Minibinder design against a Hyphomicrobiales J domain-containing protein

The target was a J domain-containing protein from Hyphomicrobiales, and the sequence used may represent a single domain of it.

Target sequence: MTDTSAEQLDWVVWNGSLGVSDKVAIGRVEIVDGVRMACLAPPYDVVGPFSLDELETQGRIAFGACFVMSLQRWKEDQVELRLEGRKQRAAFQKMFDFDEDDNQEHRETLELPLEGALEPAEIKSAFRRLAKTAHPDAGGSAEDYRRIAEARDALLAQFEGAS

The site drew on strands, loops and helices, mixing aromatic and aliphatic side chains with polar groups. The binder was a 92-residue helical miniprotein that initially could not be placed on the target with confidence.

Starting binder sequence: PSKELVEEMKESLIKLAELVKEELKEEGKEAKKADAQQFLAFSLKMIERYFGDDEDDKYSDEEAKEFLMMIKYNMVKQYGGEDKVPEFLFNN

All structures and effects here came from structure prediction, not measurement, and real binding may differ. Each design was made by mutating the working design, meaning the best binder up to that point, and was compared with it.

1. The mutation p.Asp83Glu lengthened an acidic side chain in binder helix 4, whose original contacts were unknown. Predicted binding was essentially unchanged, and the starting sequence remained the working design. Glu83 made no consistent contact with the target, which may be why the extra methylene mattered little.

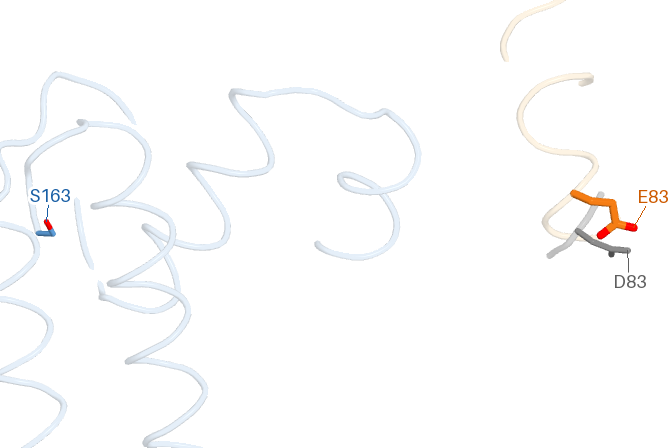
The mutation p.Asp83Glu with target Ser163, showing the old side chain in gray, the new one in orange and the target in blue. Here and below, any dashes link polar atoms that lie close in one sampled model; a bond that most other predictions lack is treated as absent in the text.

2. In helix 2, p.Phe39Leu exchanged an aromatic ring with no established partners for a smaller, branched side chain. The predicted effect was negative, and the mutation was dropped. The binder's position remained uncertain, so no contact could explain the result.

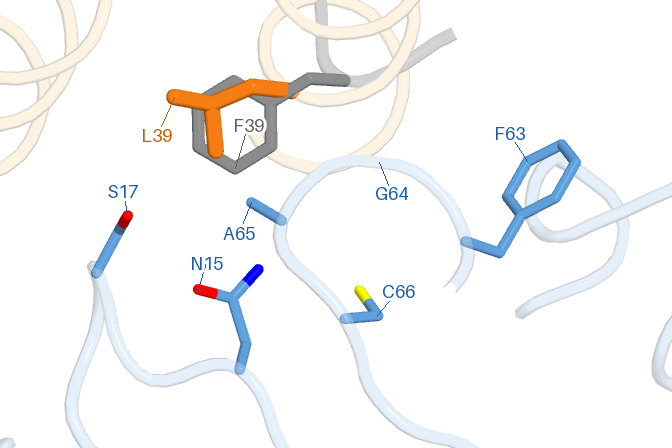
The mutation p.Phe39Leu with target Asn15, Ser17 and Phe63 to Cys66.

3. The mutation p.Arg49Asp reversed a charge in helix 2, where the arginine had no assignable contacts. It was predicted to diminish binding and was not kept. Asp49 could not be located reliably against the target either, leaving the cause open.

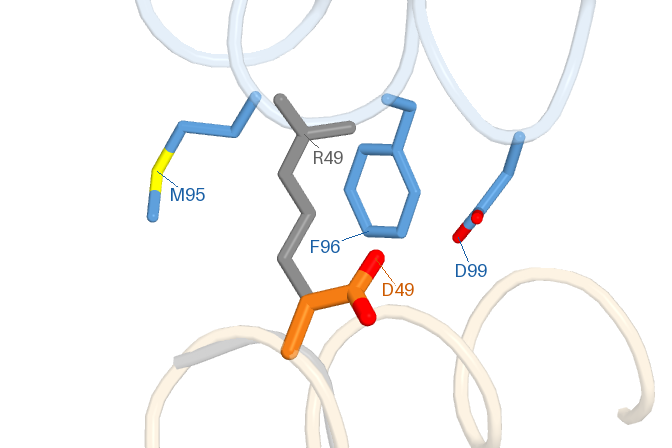
The mutation p.Arg49Asp with target Met95, Phe96 and Asp99, the old binder overlaid on the new pose.

4. This design paired p.Asn74Ile in helix 3 with p.Val85Pro in helix 4, neither at a position with known contacts. Together they were predicted to diminish binding, and both were discarded. No dependable interface emerged. Proline can disrupt a helix, but its effect could not be separated from the loss of the amide.

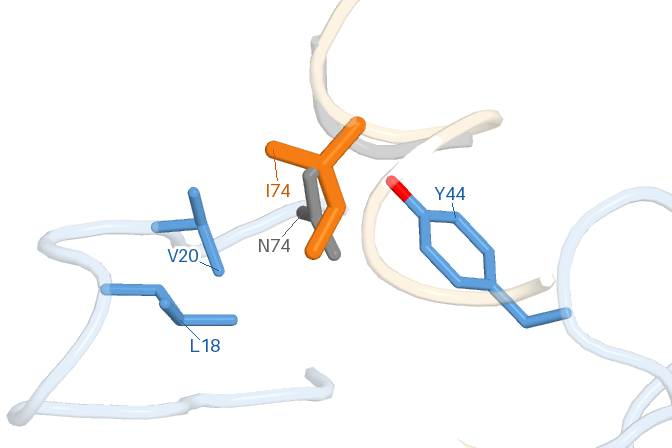
The mutation p.Asn74Ile with target Leu18, Val20 and Tyr44, the old binder overlaid on the new pose.

5. The mutations p.Asp35Trp and p.Phe90Val added a large ring to helix 2 and removed one from helix 4. What the old residues touched was unresolved. The predicted effect was negative, so the working design stood. The modelled complex was too uncertain to suggest why.

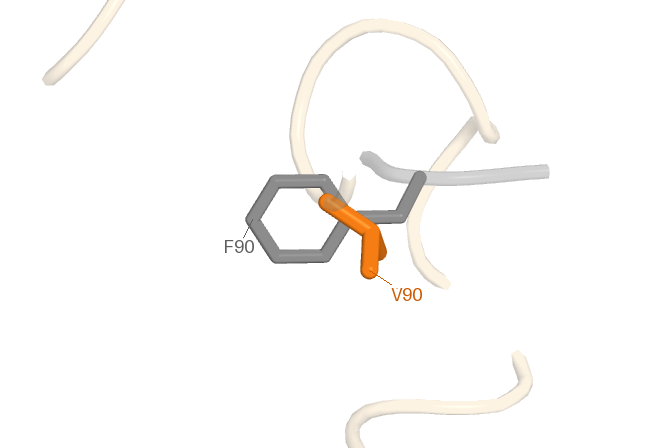
The mutation p.Phe90Val in an overlay, with no target residue near enough to draw.

6. With p.Met46Tyr, a flexible helix 2 residue of undetermined contacts became a bulkier aromatic one. This was predicted to diminish binding and was set aside. The binder still lacked a well-defined position, and there was no structural explanation.

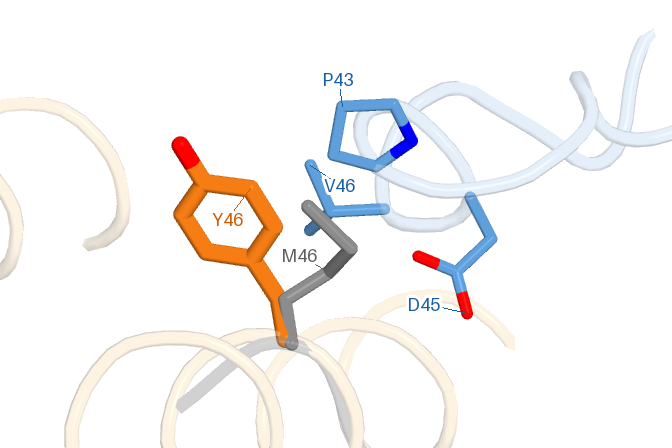
The mutation p.Met46Tyr with target Pro43, Asp45 and Val46, the old binder overlaid on the new pose.

7. The mutation p.Phe42Leu trimmed another helix 2 residue whose partners were unknown. It was predicted to boost binding and entered the working design. The binder could now be placed, with Leu42 nestled against target Val13, Tyr44, Val47 and Cys66. Leucine probably fitted this hydrophobic patch more readily than the larger, rigid phenyl ring.

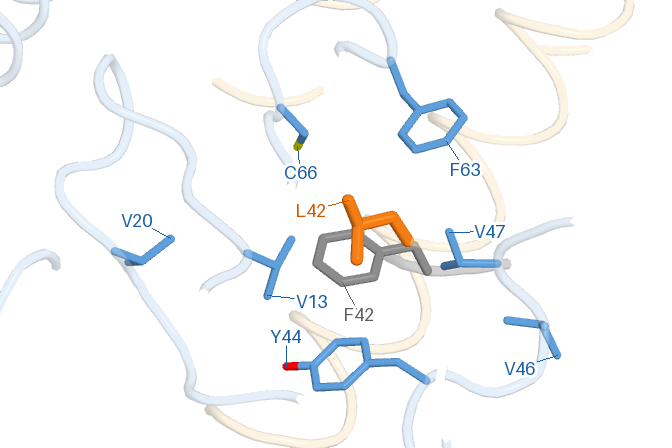
The mutation p.Phe42Leu with target residues including Val13, Tyr44, Val47, Phe63 and Cys66.

8. The mutation p.Asp35Asn neutralized a helix 2 side chain that only grazed target Ala62, Phe63 and Gly64. The predicted effect was positive, and it was carried forward. Asn35 hydrogen-bonded to the backbone of target Ala62 and Gly64 and rested against Phe63. An amide can donate hydrogen bonds where a carboxylate cannot, which likely suited this backbone. The binder also shifted, bringing its Phe39 to target Ala65 and its Ser43 and Met46 to target Asn15, the serine through a hydrogen bond. Binder Met69 and Met70 lost contact with target Phe96 and Leu18, respectively.

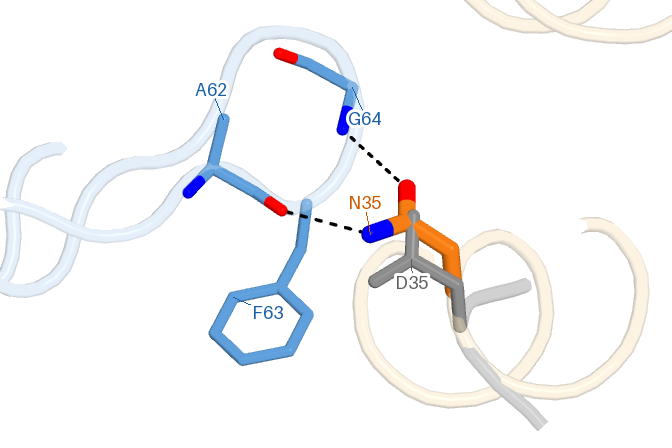
The mutation p.Asp35Asn with target Ala62, Phe63 and Gly64, the old binder overlaid on the new pose.

9. Together, p.Phe39Ser and p.Ser43Tyr moved aromatic bulk one turn along helix 2. Phe39 had lain against target Phe63, Ala65 and Cys66, while Ser43 had hydrogen-bonded to target Asn15. The pair was predicted to boost binding, and both were retained. Tyr43 met target Leu18 and Cys66, whereas Ser39 only brushed target Phe63. As the binder repositioned, its Leu42 reached target Phe63, its Phe67 reached target Val20, and its Tyr50 hydrogen-bonded to target Asp22. Binder Leu42 left target Val13, and binder Met46 left target Asn15 and Ser21. Relocating the ring may have seated the helix better, though neither mutation was tested alone.

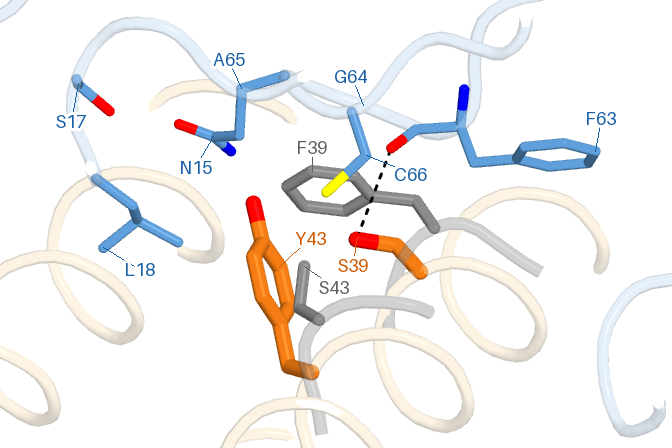
The mutations p.Phe39Ser and p.Ser43Tyr with target Asn15, Ser17, Leu18 and Phe63 to Cys66.

10. In helix 3, p.Met70Tyr replaced a methionine that touched target Ser17, Leu18 and Phe92. The predicted effect was strongly negative, and methionine stayed. Tyr70 contacted target Leu18, Arg89 and Phe92 and hydrogen-bonded to that arginine. Some contacts formed elsewhere, but binder Asn35, Tyr43 and Met46 lost their packing against target Phe63, Leu18 and Tyr44, respectively. The stiff ring may have disturbed the wider fit at a cost that the new contacts could not repay.

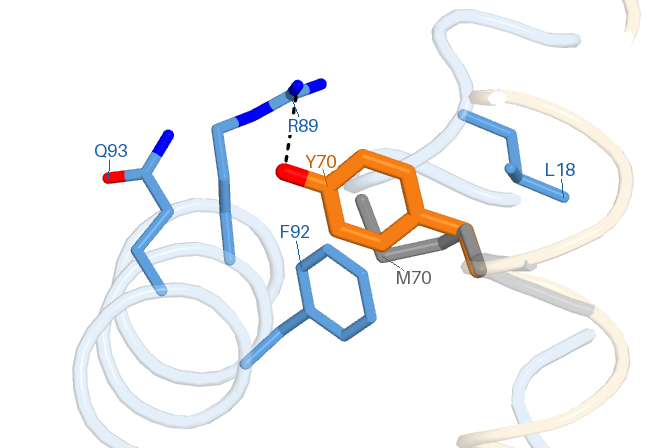
The mutation p.Met70Tyr with target Leu18, Arg89, Phe92 and Gln93, the old binder overlaid on the new pose.

11. The mutation p.Met46Gly removed a helix 2 side chain that lay against target Val20 and Tyr44. It was predicted to diminish binding greatly and was rejected. The binder no longer had a reliable placement. Lost hydrophobic packing was a likely cause, perhaps compounded by glycine's tendency to loosen helices.

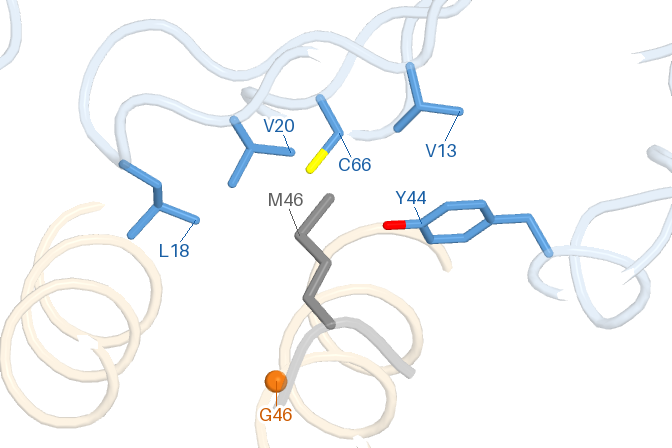
The mutation p.Met46Gly overlaid on the earlier pose, with target Val13, Leu18, Val20, Tyr44 and Cys66.

12. This design combined p.Asn35Arg and p.Gln38Met in helix 2. Both old amides touched target Phe63 and hydrogen-bonded to the target backbone, Asn35 at Ala62 and Gly64, and Gln38 at Gly48. The predicted effect was sharply negative, and neither mutation was kept. No new contacts could be trusted. Arginine may have been too long to reproduce the backbone bonds, and methionine lacked an amide, but either change could have dominated.

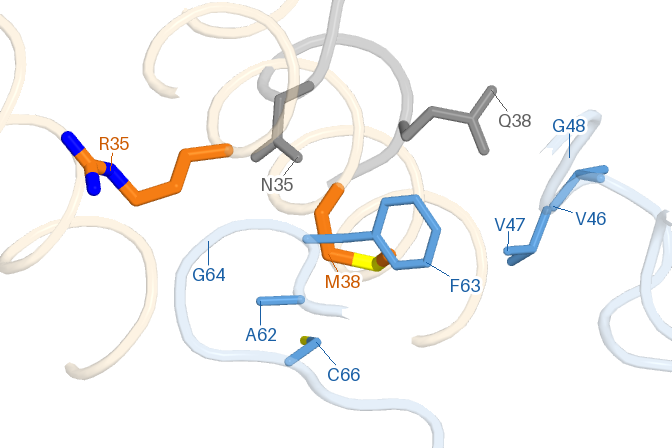
The mutations p.Asn35Arg and p.Gln38Met overlaid on the earlier pose, with target residues including Gly48 and Ala62 to Gly64.

13. With p.Leu42Asn, a polar residue of similar size replaced the leucine among target Tyr44, Val47, Phe63 and Cys66. This was predicted to diminish binding severely, so Leu42 remained. The interface became undefined, plausibly because burying an amide in this nonpolar patch would strip away its water without supplying good hydrogen-bond partners.

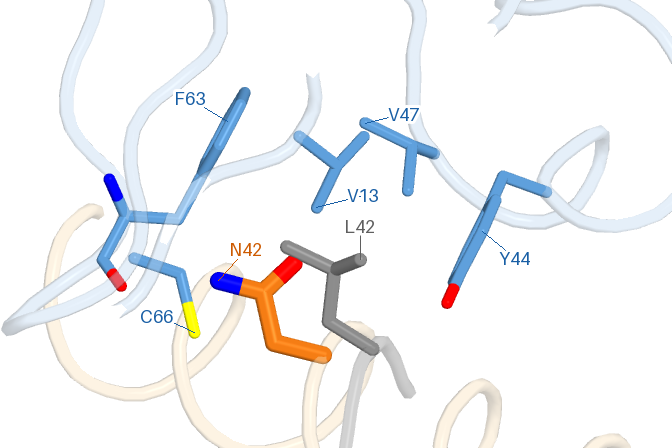
The mutation p.Leu42Asn overlaid on the earlier pose, with target Val13, Tyr44, Val47, Phe63 and Cys66.

14. The mutations p.Gln38Leu and p.Met70Gln changed polarity in opposite directions. Gln38 had engaged target Gly48 and Phe63, and Met70 had touched target Ser17, Leu18 and Phe92. A large negative effect was predicted, and both were dropped. The binder could not be positioned with confidence. Losing the backbone hydrogen bond, weakening the nonpolar packing, or both may have been responsible.

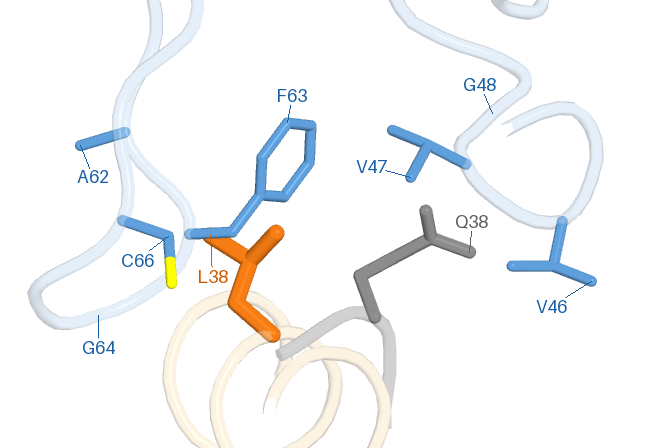
The mutation p.Gln38Leu overlaid on the earlier pose, with target residues including Val47, Gly48 and Phe63.

15. In helix 3, p.Phe67Met altered a ring resting on target Leu18 and Val20, while p.Asn74Glu replaced an amide that hydrogen-bonded to target Ser17 and touched Ala65. The pair was predicted to diminish binding greatly and was not adopted. Met67 met target Phe92 instead, and Glu74 found no lasting partner. The binder moved, separating its Met46 from target Tyr44 and its Tyr50 from target Asp22. The ring, the neutral amide or both had probably helped hold it in register.

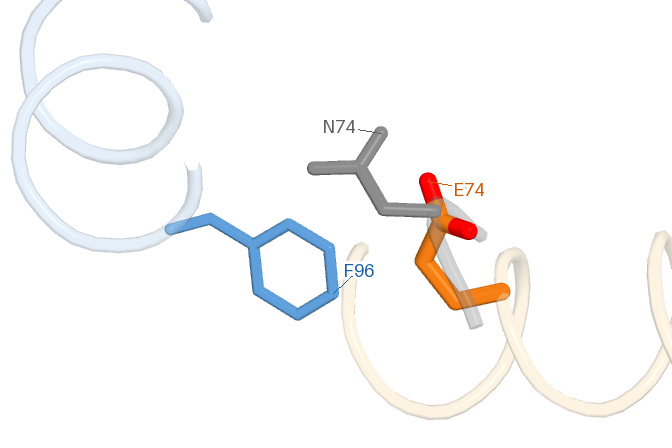
The mutation p.Asn74Glu with target Phe96, the old binder overlaid on the new pose.

16. This design joined p.Lys45Thr in helix 2 with p.Asn74Gln in helix 3. Lys45 had lain along target Pro43, Tyr44 and Val46, and Asn74 had contacted target Ser17 and Ala65. The predicted effect was positive, and both entered the working design. Thr45 still touched target Pro43 and Tyr44, while Gln74 hydrogen-bonded to target Asn15 as well as Ser17 and stayed against Ala65. Binder Leu42 regained target Val13, and target Arg89 gained a salt bridge with binder Glu66 and packing with binder Met70. The longer amide's reach may have helped, but its share could not be distinguished from that of Thr45.

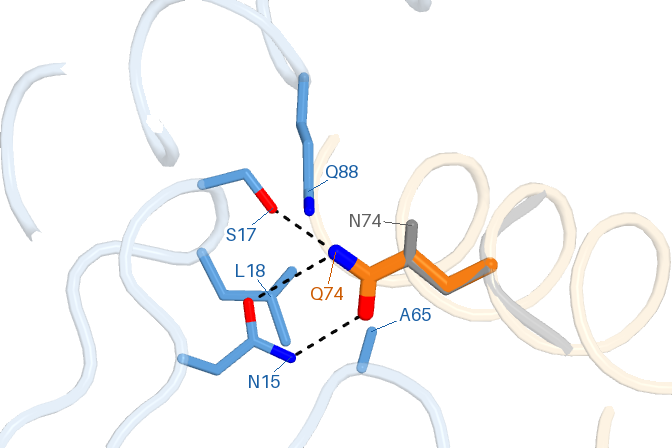
The mutation p.Asn74Gln with target Asn15, Ser17, Leu18, Ala65 and Gln88, the old binder overlaid on the new pose.

17. The mutations p.Leu68Gly and p.Met70Phe both fell in helix 3. Leu68 had no persistent target contact, whereas Met70 sat among target Ser17, Leu18, Arg89 and Phe92. They were predicted to diminish binding sharply and were discarded. No reliable arrangement remained. The ring may have fitted poorly, as suspected for tyrosine, and glycine may also have weakened the binder's fold.

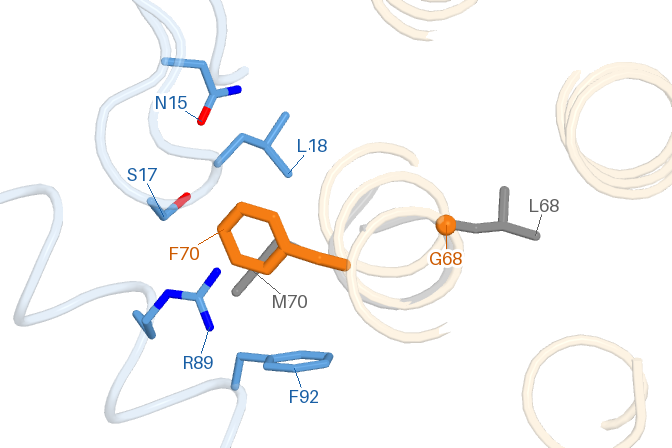
The mutations p.Leu68Gly and p.Met70Phe overlaid on the earlier pose, with target Asn15, Ser17, Leu18, Arg89 and Phe92.

18. Here p.Met70Phe replaced the same methionine, alongside p.Gln78Ser, which shortened a helix 3 residue touching target Gly64. The predicted effect was strongly negative, leaving the working design unchanged. The binder's placement was again uncertain. The recurring result suggested that position 70 accommodated rings poorly, although the loss of Gln78 could have contributed.

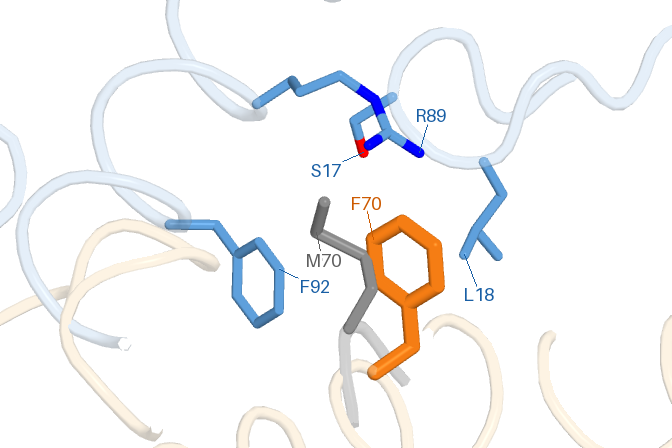
The mutation p.Met70Phe overlaid on the earlier pose, with target Ser17, Leu18, Arg89 and Phe92.

Design 16 was the best overall, carrying p.Asp35Asn, p.Phe39Ser, p.Phe42Leu, p.Ser43Tyr, p.Lys45Thr and p.Asn74Gln. It was predicted to bind far better than the starting design, and its interface was modelled with confidence.

Final binder sequence: PSKELVEEMKESLIKLAELVKEELKEEGKEAKKANAQQSLALYLTMIERYFGDDEDDKYSDEEAKEFLMMIKYQMVKQYGGEDKVPEFLFNN

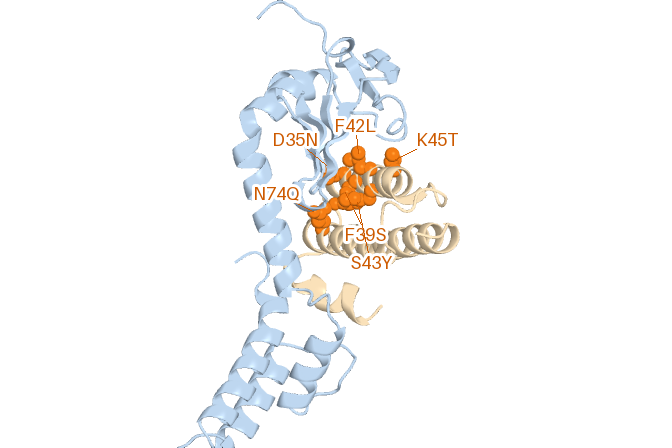
The whole final complex, with the target in pale blue, the binder in pale orange and side chains that differ from the start as orange spheres.

Overall, the predictions favored a hydrophobic center carried by binder helices 2 and 3. Single mutations gave the clearest evidence: leucine at 42 for the target patch of Val13, Tyr44, Val47, Phe63 and Cys66, methionine at 46 for target Val20 and Tyr44, and methionine at 70 for target Leu18 and Phe92. Binder Tyr43 and Phe67 covered target Leu18, the tyrosine having been favored jointly with a small serine at 39. Binder Met69, Tyr73 and nonpolar helix 4 residues gathered around target Phe96, though their individual contributions were not established.

Around that center, the predictions favored neutral amides: asparagine at 35 and glutamine at 38 to bond with the target backbone, and glutamine at 74, introduced with threonine at 45, to reach target Asn15 and Ser17. Support for positions 38 and 74 came only from paired mutations. Charged target residues had complementary partners, with Asp22 met by binder Arg49 and Tyr50, and Arg89 by binder Glu66. The predictions argued against phenylalanine or asparagine at 42, glycine or tyrosine at 46, and aromatic rings at 70. Less directly, they also disfavored replacing the amides at 35, 38 and 74 with charged or hydrophobic side chains.